Biochemist: The target is the ferredoxin component of naphthalene 1,2-dioxygenase from Alphaproteobacteria, and the binder is a 94-residue minibinder.

Target: MQRLGHLPAISEGRWMFVASSDEVQEGIPFAIEIEGYSMVLCRVAGDEYYATDNLCTHGNALLSEGWLEGCVIECPLHAGQFDVRTGKALCAPVEQDLRIYPVEVRKNEVFVLLPPE

Starting design: QSLVEILKSMGYEVKAREFEPVKRGGKLYHIVQIRAVREDPGIAISIQAESSEEAVEKLKERIKELIENNPELSEEEKEDLLEEFANYIEYINQ

How does the design sit?

Structural biologist: Every structure and outcome here is computed, so the verdicts reflect predicted interface scores and not measured affinities. The binder lays its strands and loops against the target. Binder Lys15, Arg17, Gln33 and Arg35 gather around target Trp67, with Lys15 and Arg35 forming salt bridges to target Glu69 and Glu74. Binder Phe19 and Ile31 touch target Ile28, while binder Ala44 and Ser46 pair backbones with target Pro76 and Glu65. This design is our initial baseline.

Biochemist: What happens when binder arginine 17 goes to tryptophan and glutamate 20 to serine?

Structural biologist: The mutant is predicted to bind far worse. In the baseline, Arg17 lies against target Trp67 and hydrogen-bonds to the backbone of target Gly27 and Leu68, whereas Glu20 only grazes target Gln25. The mutant has no reliable placement. Losing arginine's hydrogen bonds is a plausible cause, though the edits aren't separated.

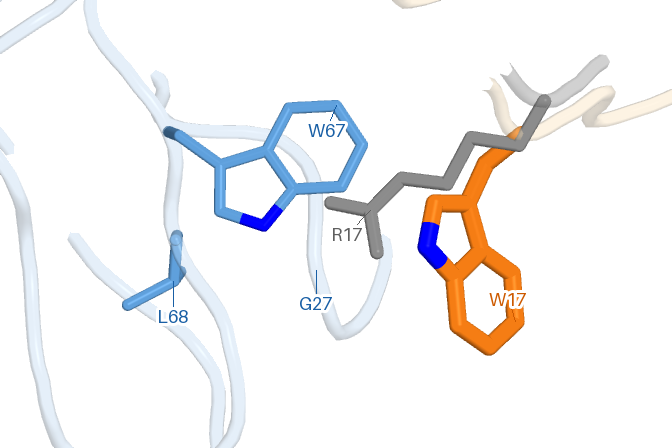
Arginine 17 to tryptophan near target Gly27, Trp67 and Leu68, with the old side chain gray, the new one orange and target residues blue. Dashes in these pictures mark polar contacts in a single prediction; the discussion ignores those that don't recur across predictions.

Biochemist: And glutamate 20 to methionine with arginine 35 to alanine?

Structural biologist: That is strongly unfavorable in the computation, and the docking becomes uncertain. Alanine is too short to replace Arg35 against target Trp67 and has no charge for target Glu74, though Met20 may contribute too.

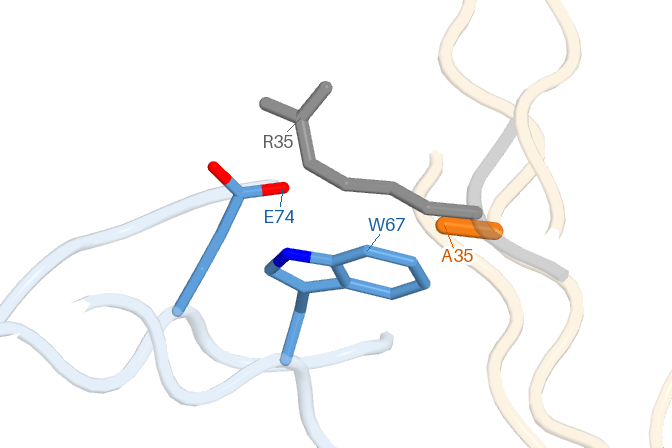
Arginine 35 to alanine, with target Trp67 and Glu74.

Biochemist: What about phenylalanine 19 to tyrosine alone?

Structural biologist: The predicted effect is negative. Phe19, in a binder loop, rests on target Gln25, Gly27 and Ile28. Perhaps the added hydroxyl fits poorly there, but without a dependable pose that is a guess.

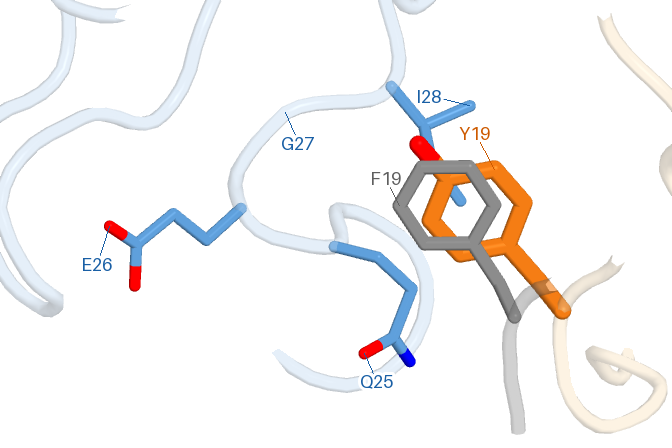
Phenylalanine 19 to tyrosine beside target Gln25, Glu26, Gly27 and Ile28.

Biochemist: Suppose arginine 17 goes to phenylalanine and arginine 35 to tryptophan.

Structural biologist: That is far inferior by the score, with no clear binding arrangement. Rings could in principle stack on target Trp67, but these cannot reproduce the arginines' backbone hydrogen bonds and salt bridge.

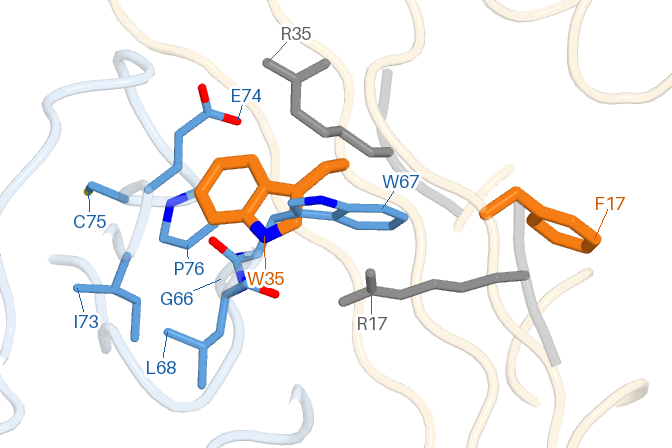
Arginine 17 to phenylalanine and arginine 35 to tryptophan, laid onto the baseline pose near target Trp67, Leu68 and Glu74.

Biochemist: And arginine 35 to valine by itself?

Structural biologist: It is predicted to diminish binding, and the pose is again unsettled. Valine generally suits a strand, so this single edit suggests that arginine's reach and charge matter beside target Trp67 and Glu74.

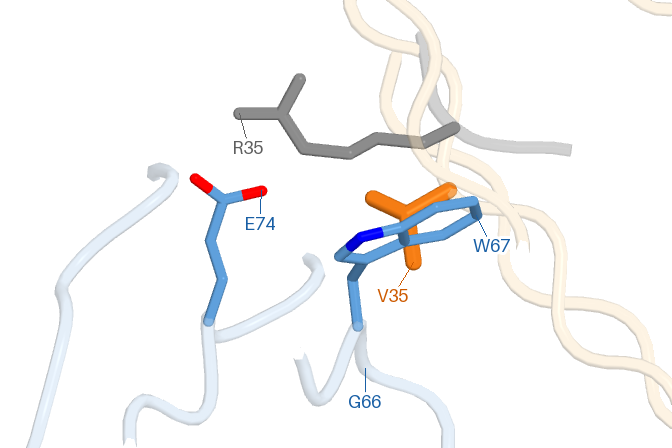
Arginine 35 to valine, laid onto the baseline pose near target Gly66, Trp67 and Glu74.

Biochemist: How do arginine 17 to leucine and arginine 38 to serine fare?

Structural biologist: They are predicted to bind much worse, with no trustworthy complex. Arg38 has no consistent target contact, so suspicion falls on Leu17, whose side chain cannot hydrogen-bond to the target backbone.

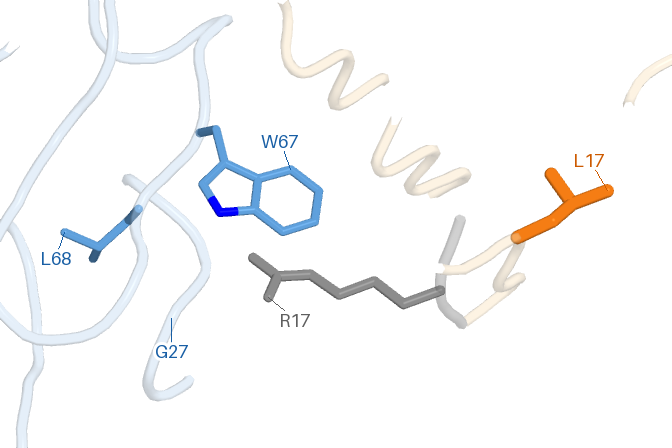
Arginine 17 to leucine near target Gly27, Trp67 and Leu68.

Biochemist: What about arginine 17 to lysine with alanine 44 to threonine?

Structural biologist: The pair is computed to be unfavorable, and its placement is unresolved. Lysine keeps the charge but lacks arginine's flat group of several hydrogen-bond donors. Threonine adds a branch where Ala44 sits against target Pro76. Either could be responsible.

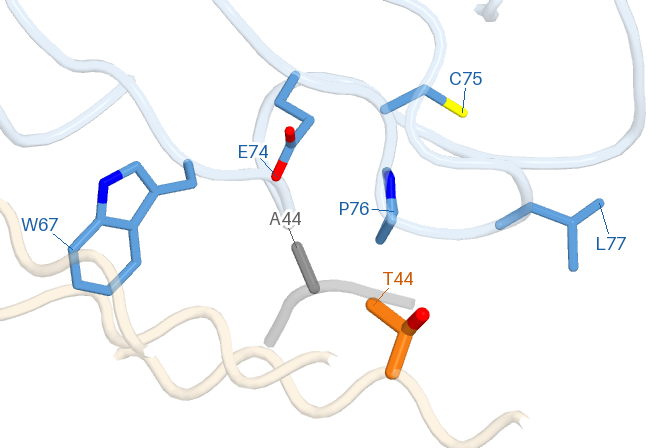
Alanine 44 to threonine, laid onto the baseline pose near target Trp67, Pro76 and Leu77.

Biochemist: And arginine 17 to tyrosine, glutamate 20 to asparagine and isoleucine 43 to tyrosine?

Structural biologist: The predicted effect is strongly negative, with no convincing pose. Ile43 only brushes target Pro76 and Leu77, and Glu20 is similarly peripheral, so losing Arg17 is again the likeliest cause. The starting design remains the baseline.

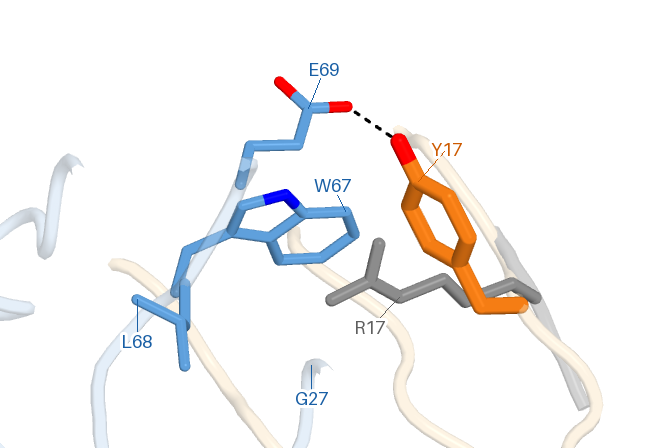
Arginine 17 to tyrosine near target Gly27, Trp67, Leu68 and Glu69.

Biochemist: What do proline 21 to leucine and lysine 23 to phenylalanine do?

Structural biologist: They are predicted to boost binding, and this mutant becomes the baseline. On the second strand, Phe23 rests on target Asp22 and Glu23, which lysine only skimmed. Leu21, like proline, hardly meets target Gln25. Binder Val22 replaces Ile31 against target Ile28, binder Val37 reaches target Ala79, and binder Ala44 gains a backbone hydrogen bond to target Leu77. Removing proline may let the strand settle, but neither edit is isolated.

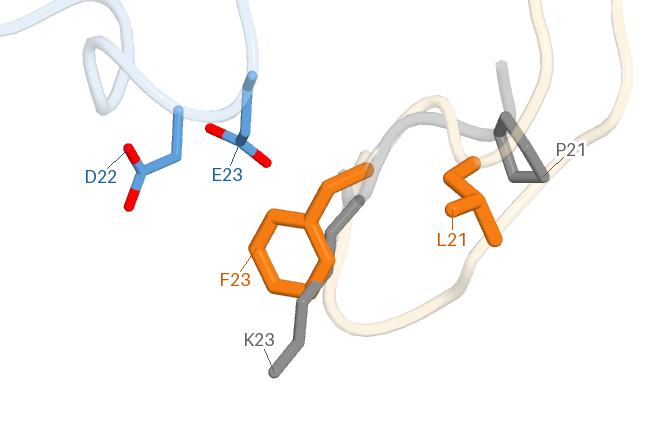
Lysine 23 to phenylalanine and proline 21 to leucine, with target Asp22 and Glu23.

Biochemist: Then lysine 15 to glutamate, phenylalanine 23 back to lysine and leucine 66 to valine?

Structural biologist: This is superior by the score, so all three carry forward. Lys23 now forms a salt bridge with target Asp22, and Val66, on the second helix, meets target Leu77 where leucine had no steady contact. Glu15 stays against target Trp67 but gives up the salt bridge to target Glu69, which binder Arg17 takes over. Binder Gln33 gains a hydrogen bond to the target Gly27 backbone, while the new Val37 and Ala44 contacts disappear. The credit belongs to the set.

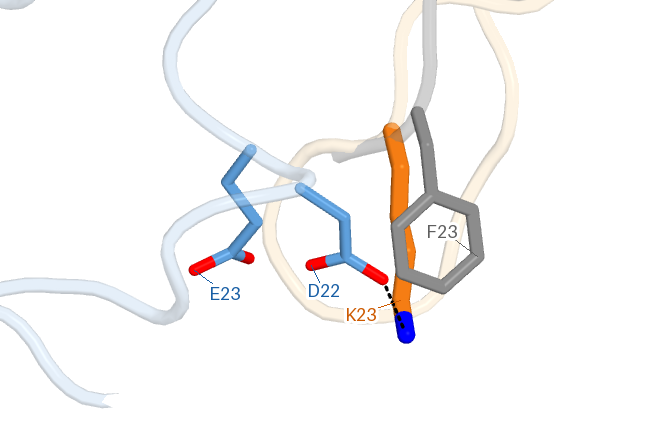
Phenylalanine 23 to lysine beside target Asp22 and Glu23.

Biochemist: What about leucine 21 back to proline, with asparagine 69 to aspartate?

Structural biologist: It is predicted to bind worse. Binder Asp69 only grazes target Leu77 and His78, little more than asparagine did. Pro21 has no steady contact, and its neighbors lose theirs: Val22 with target Ile28, the Lys23 salt bridge, and the Gly25 backbone hydrogen bond to target Glu23. That fits proline distorting the strand, without proving it.

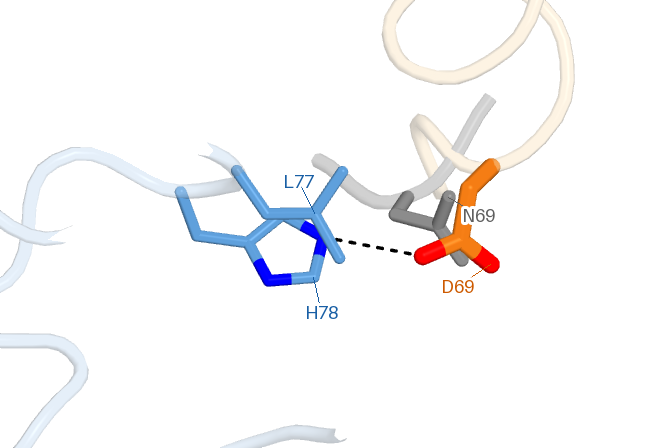
Asparagine 69 to aspartate near target Leu77 and His78.

Biochemist: And glutamate 20 to leucine, leucine 21 to isoleucine and valine 66 back to leucine?

Structural biologist: The computed effect is highly unfavorable, and the binder cannot be placed reliably. Of the three, only Val66 had a firm contact, with target Leu77. Earlier baselines dock with Leu66, however, so the contacts don't explain so large a drop.

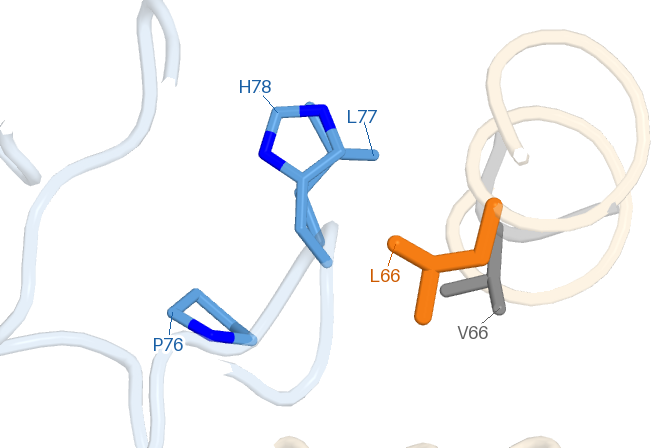
Valine 66 to leucine, laid onto the baseline pose near target Pro76, Leu77 and His78.

Biochemist: Suppose phenylalanine 19 goes to glycine, glycine 26 to arginine and arginine 62 to methionine.

Structural biologist: That is predicted to diminish binding sharply. Gly19 keeps only faint contact where the ring lay on target Gly27 and Ile28. Arg26 finds no steady partner, and Met62 trades a salt bridge with target Glu65 for a light touch on target Pro76. Binder Val22, Lys23 and Gly25 lose the same contacts as with Pro21. New hydrogen bonds from binder Glu20 and Gln48 apparently don't compensate.

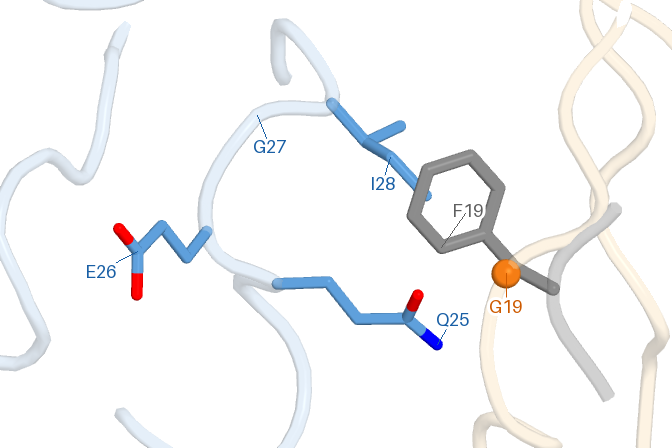
Phenylalanine 19 to glycine beside target Gln25, Glu26, Gly27 and Ile28.

Biochemist: What about phenylalanine 19 to proline with isoleucine 45 to methionine?

Structural biologist: The predicted effect is positive, making this the baseline. Pro19 has no steady target contact, so the ring is dispensable here, and Met45 merely brushes target Pro76. The gains lie elsewhere: binder Glu20 replaces Val22 on target Ile28, binder Ser46 meets target Trp67, and binder Gln48 hydrogen-bonds to the target Pro29 backbone. Proline may hold this loop in a useful shape where glycine would loosen it, though Met45 could also matter.

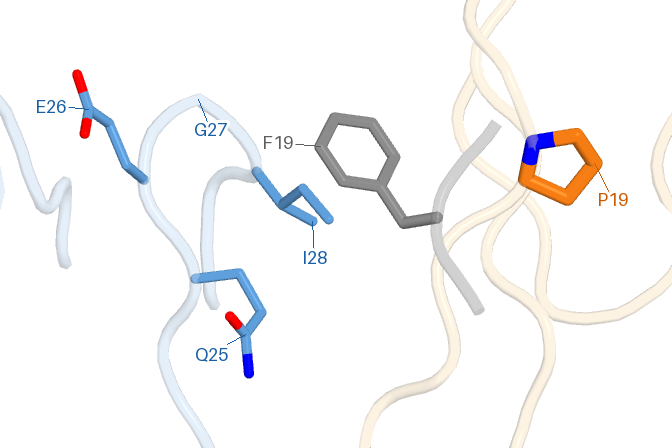
Phenylalanine 19 to proline beside target Gln25, Glu26, Gly27 and Ile28.

Biochemist: And glutamate 15 to tyrosine, serine 46 to leucine and lysine 58 to alanine?

Structural biologist: That is markedly inferior by the score, and the pose shifts. Tyr15 largely leaves target Trp67, and Ala58 loses lysine's salt bridge to target Glu65. Ser46 lay against target Trp67 and paired backbones with target Pro76, whereas Leu46 sits on target Pro29 and Glu65, pairing with the latter. Binder Gln33 and Gln48 lose their hydrogen bonds to the target backbone. Leucine's bulk may force the move, though a few contacts form elsewhere.

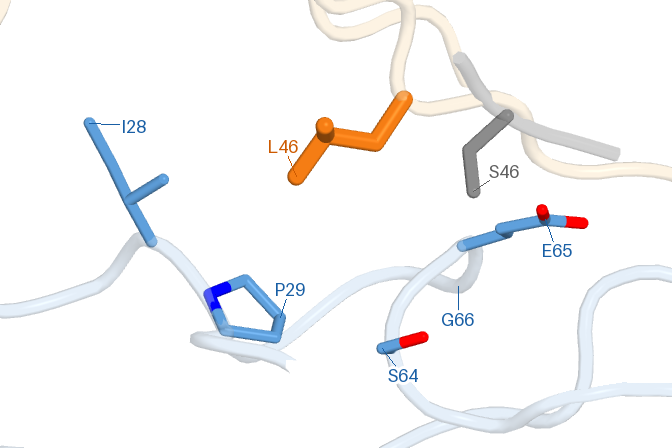
Serine 46 to leucine, with the old binder laid onto the new pose near target Pro29, Ser64 and Glu65.

Biochemist: What does isoleucine 43 to leucine do?

Structural biologist: It is predicted to bind better and is kept. Neither side chain contacts the target steadily from this fourth-strand position, so the contacts offer no explanation.

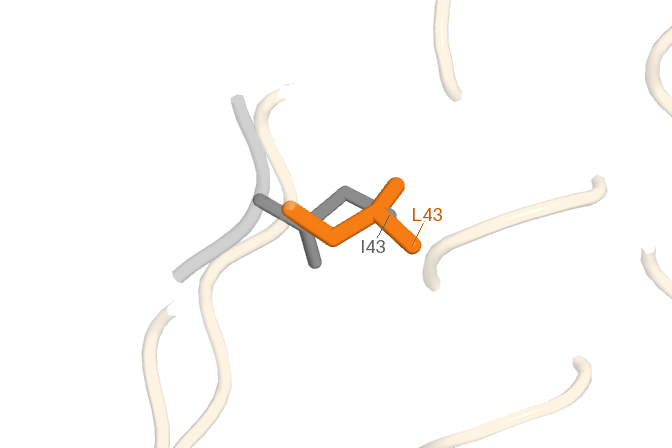
Isoleucine 43 to leucine, with no target residue close enough to be drawn.

Biochemist: Which design is best overall?

Structural biologist: That last mutant, which is far superior to the start by the score and has a confidently predicted interface. It carries Glu15, Pro19, Leu21, Leu43, Met45 and Val66.

Final design: QSLVEILKSMGYEVEAREPELVKRGGKLYHIVQIRAVREDPGLAMSIQAESSEEAVEKLKERIKEVIENNPELSEEEKEDLLEEFANYIEYINQ

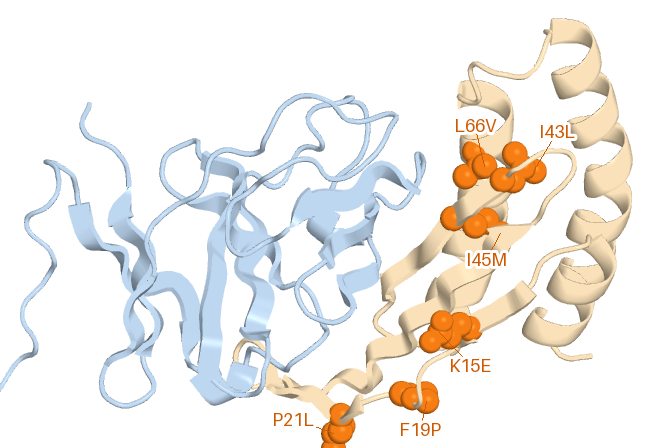
The final complex, with the target pale blue, the binder pale orange and side chains that differ from the start as orange spheres.

Biochemist: So what does this target want from a binder?

Structural biologist: The predictions favor long, polar side chains around target Trp67. Binder Arg17 and Gln33 lie against it while hydrogen-bonding to the target backbone, and Arg35 does so while pairing with target Glu74. Every mutant replacing either arginine is predicted to bind worse, although only position 35 is changed alone.

Around that center, the favored design has a small Ser46 pairing backbones with target Pro76, Gln48 bonding to the backbone of target Pro29 and Ser64, and Lys58 balancing target Glu65. Binder Val66 and Arg62 rest on target Leu77, and binder Glu20 and Ile31 on target Ile28. Proline at binder position 19 and leucine at 21 accompany predicted gains, probably through backbone shape. The predictions argue against swapping the arginines for rings or shorter side chains, against tyrosine at 19 and, less certainly, against proline at 21, bulk at 46 and removing the positive charges near target Glu65.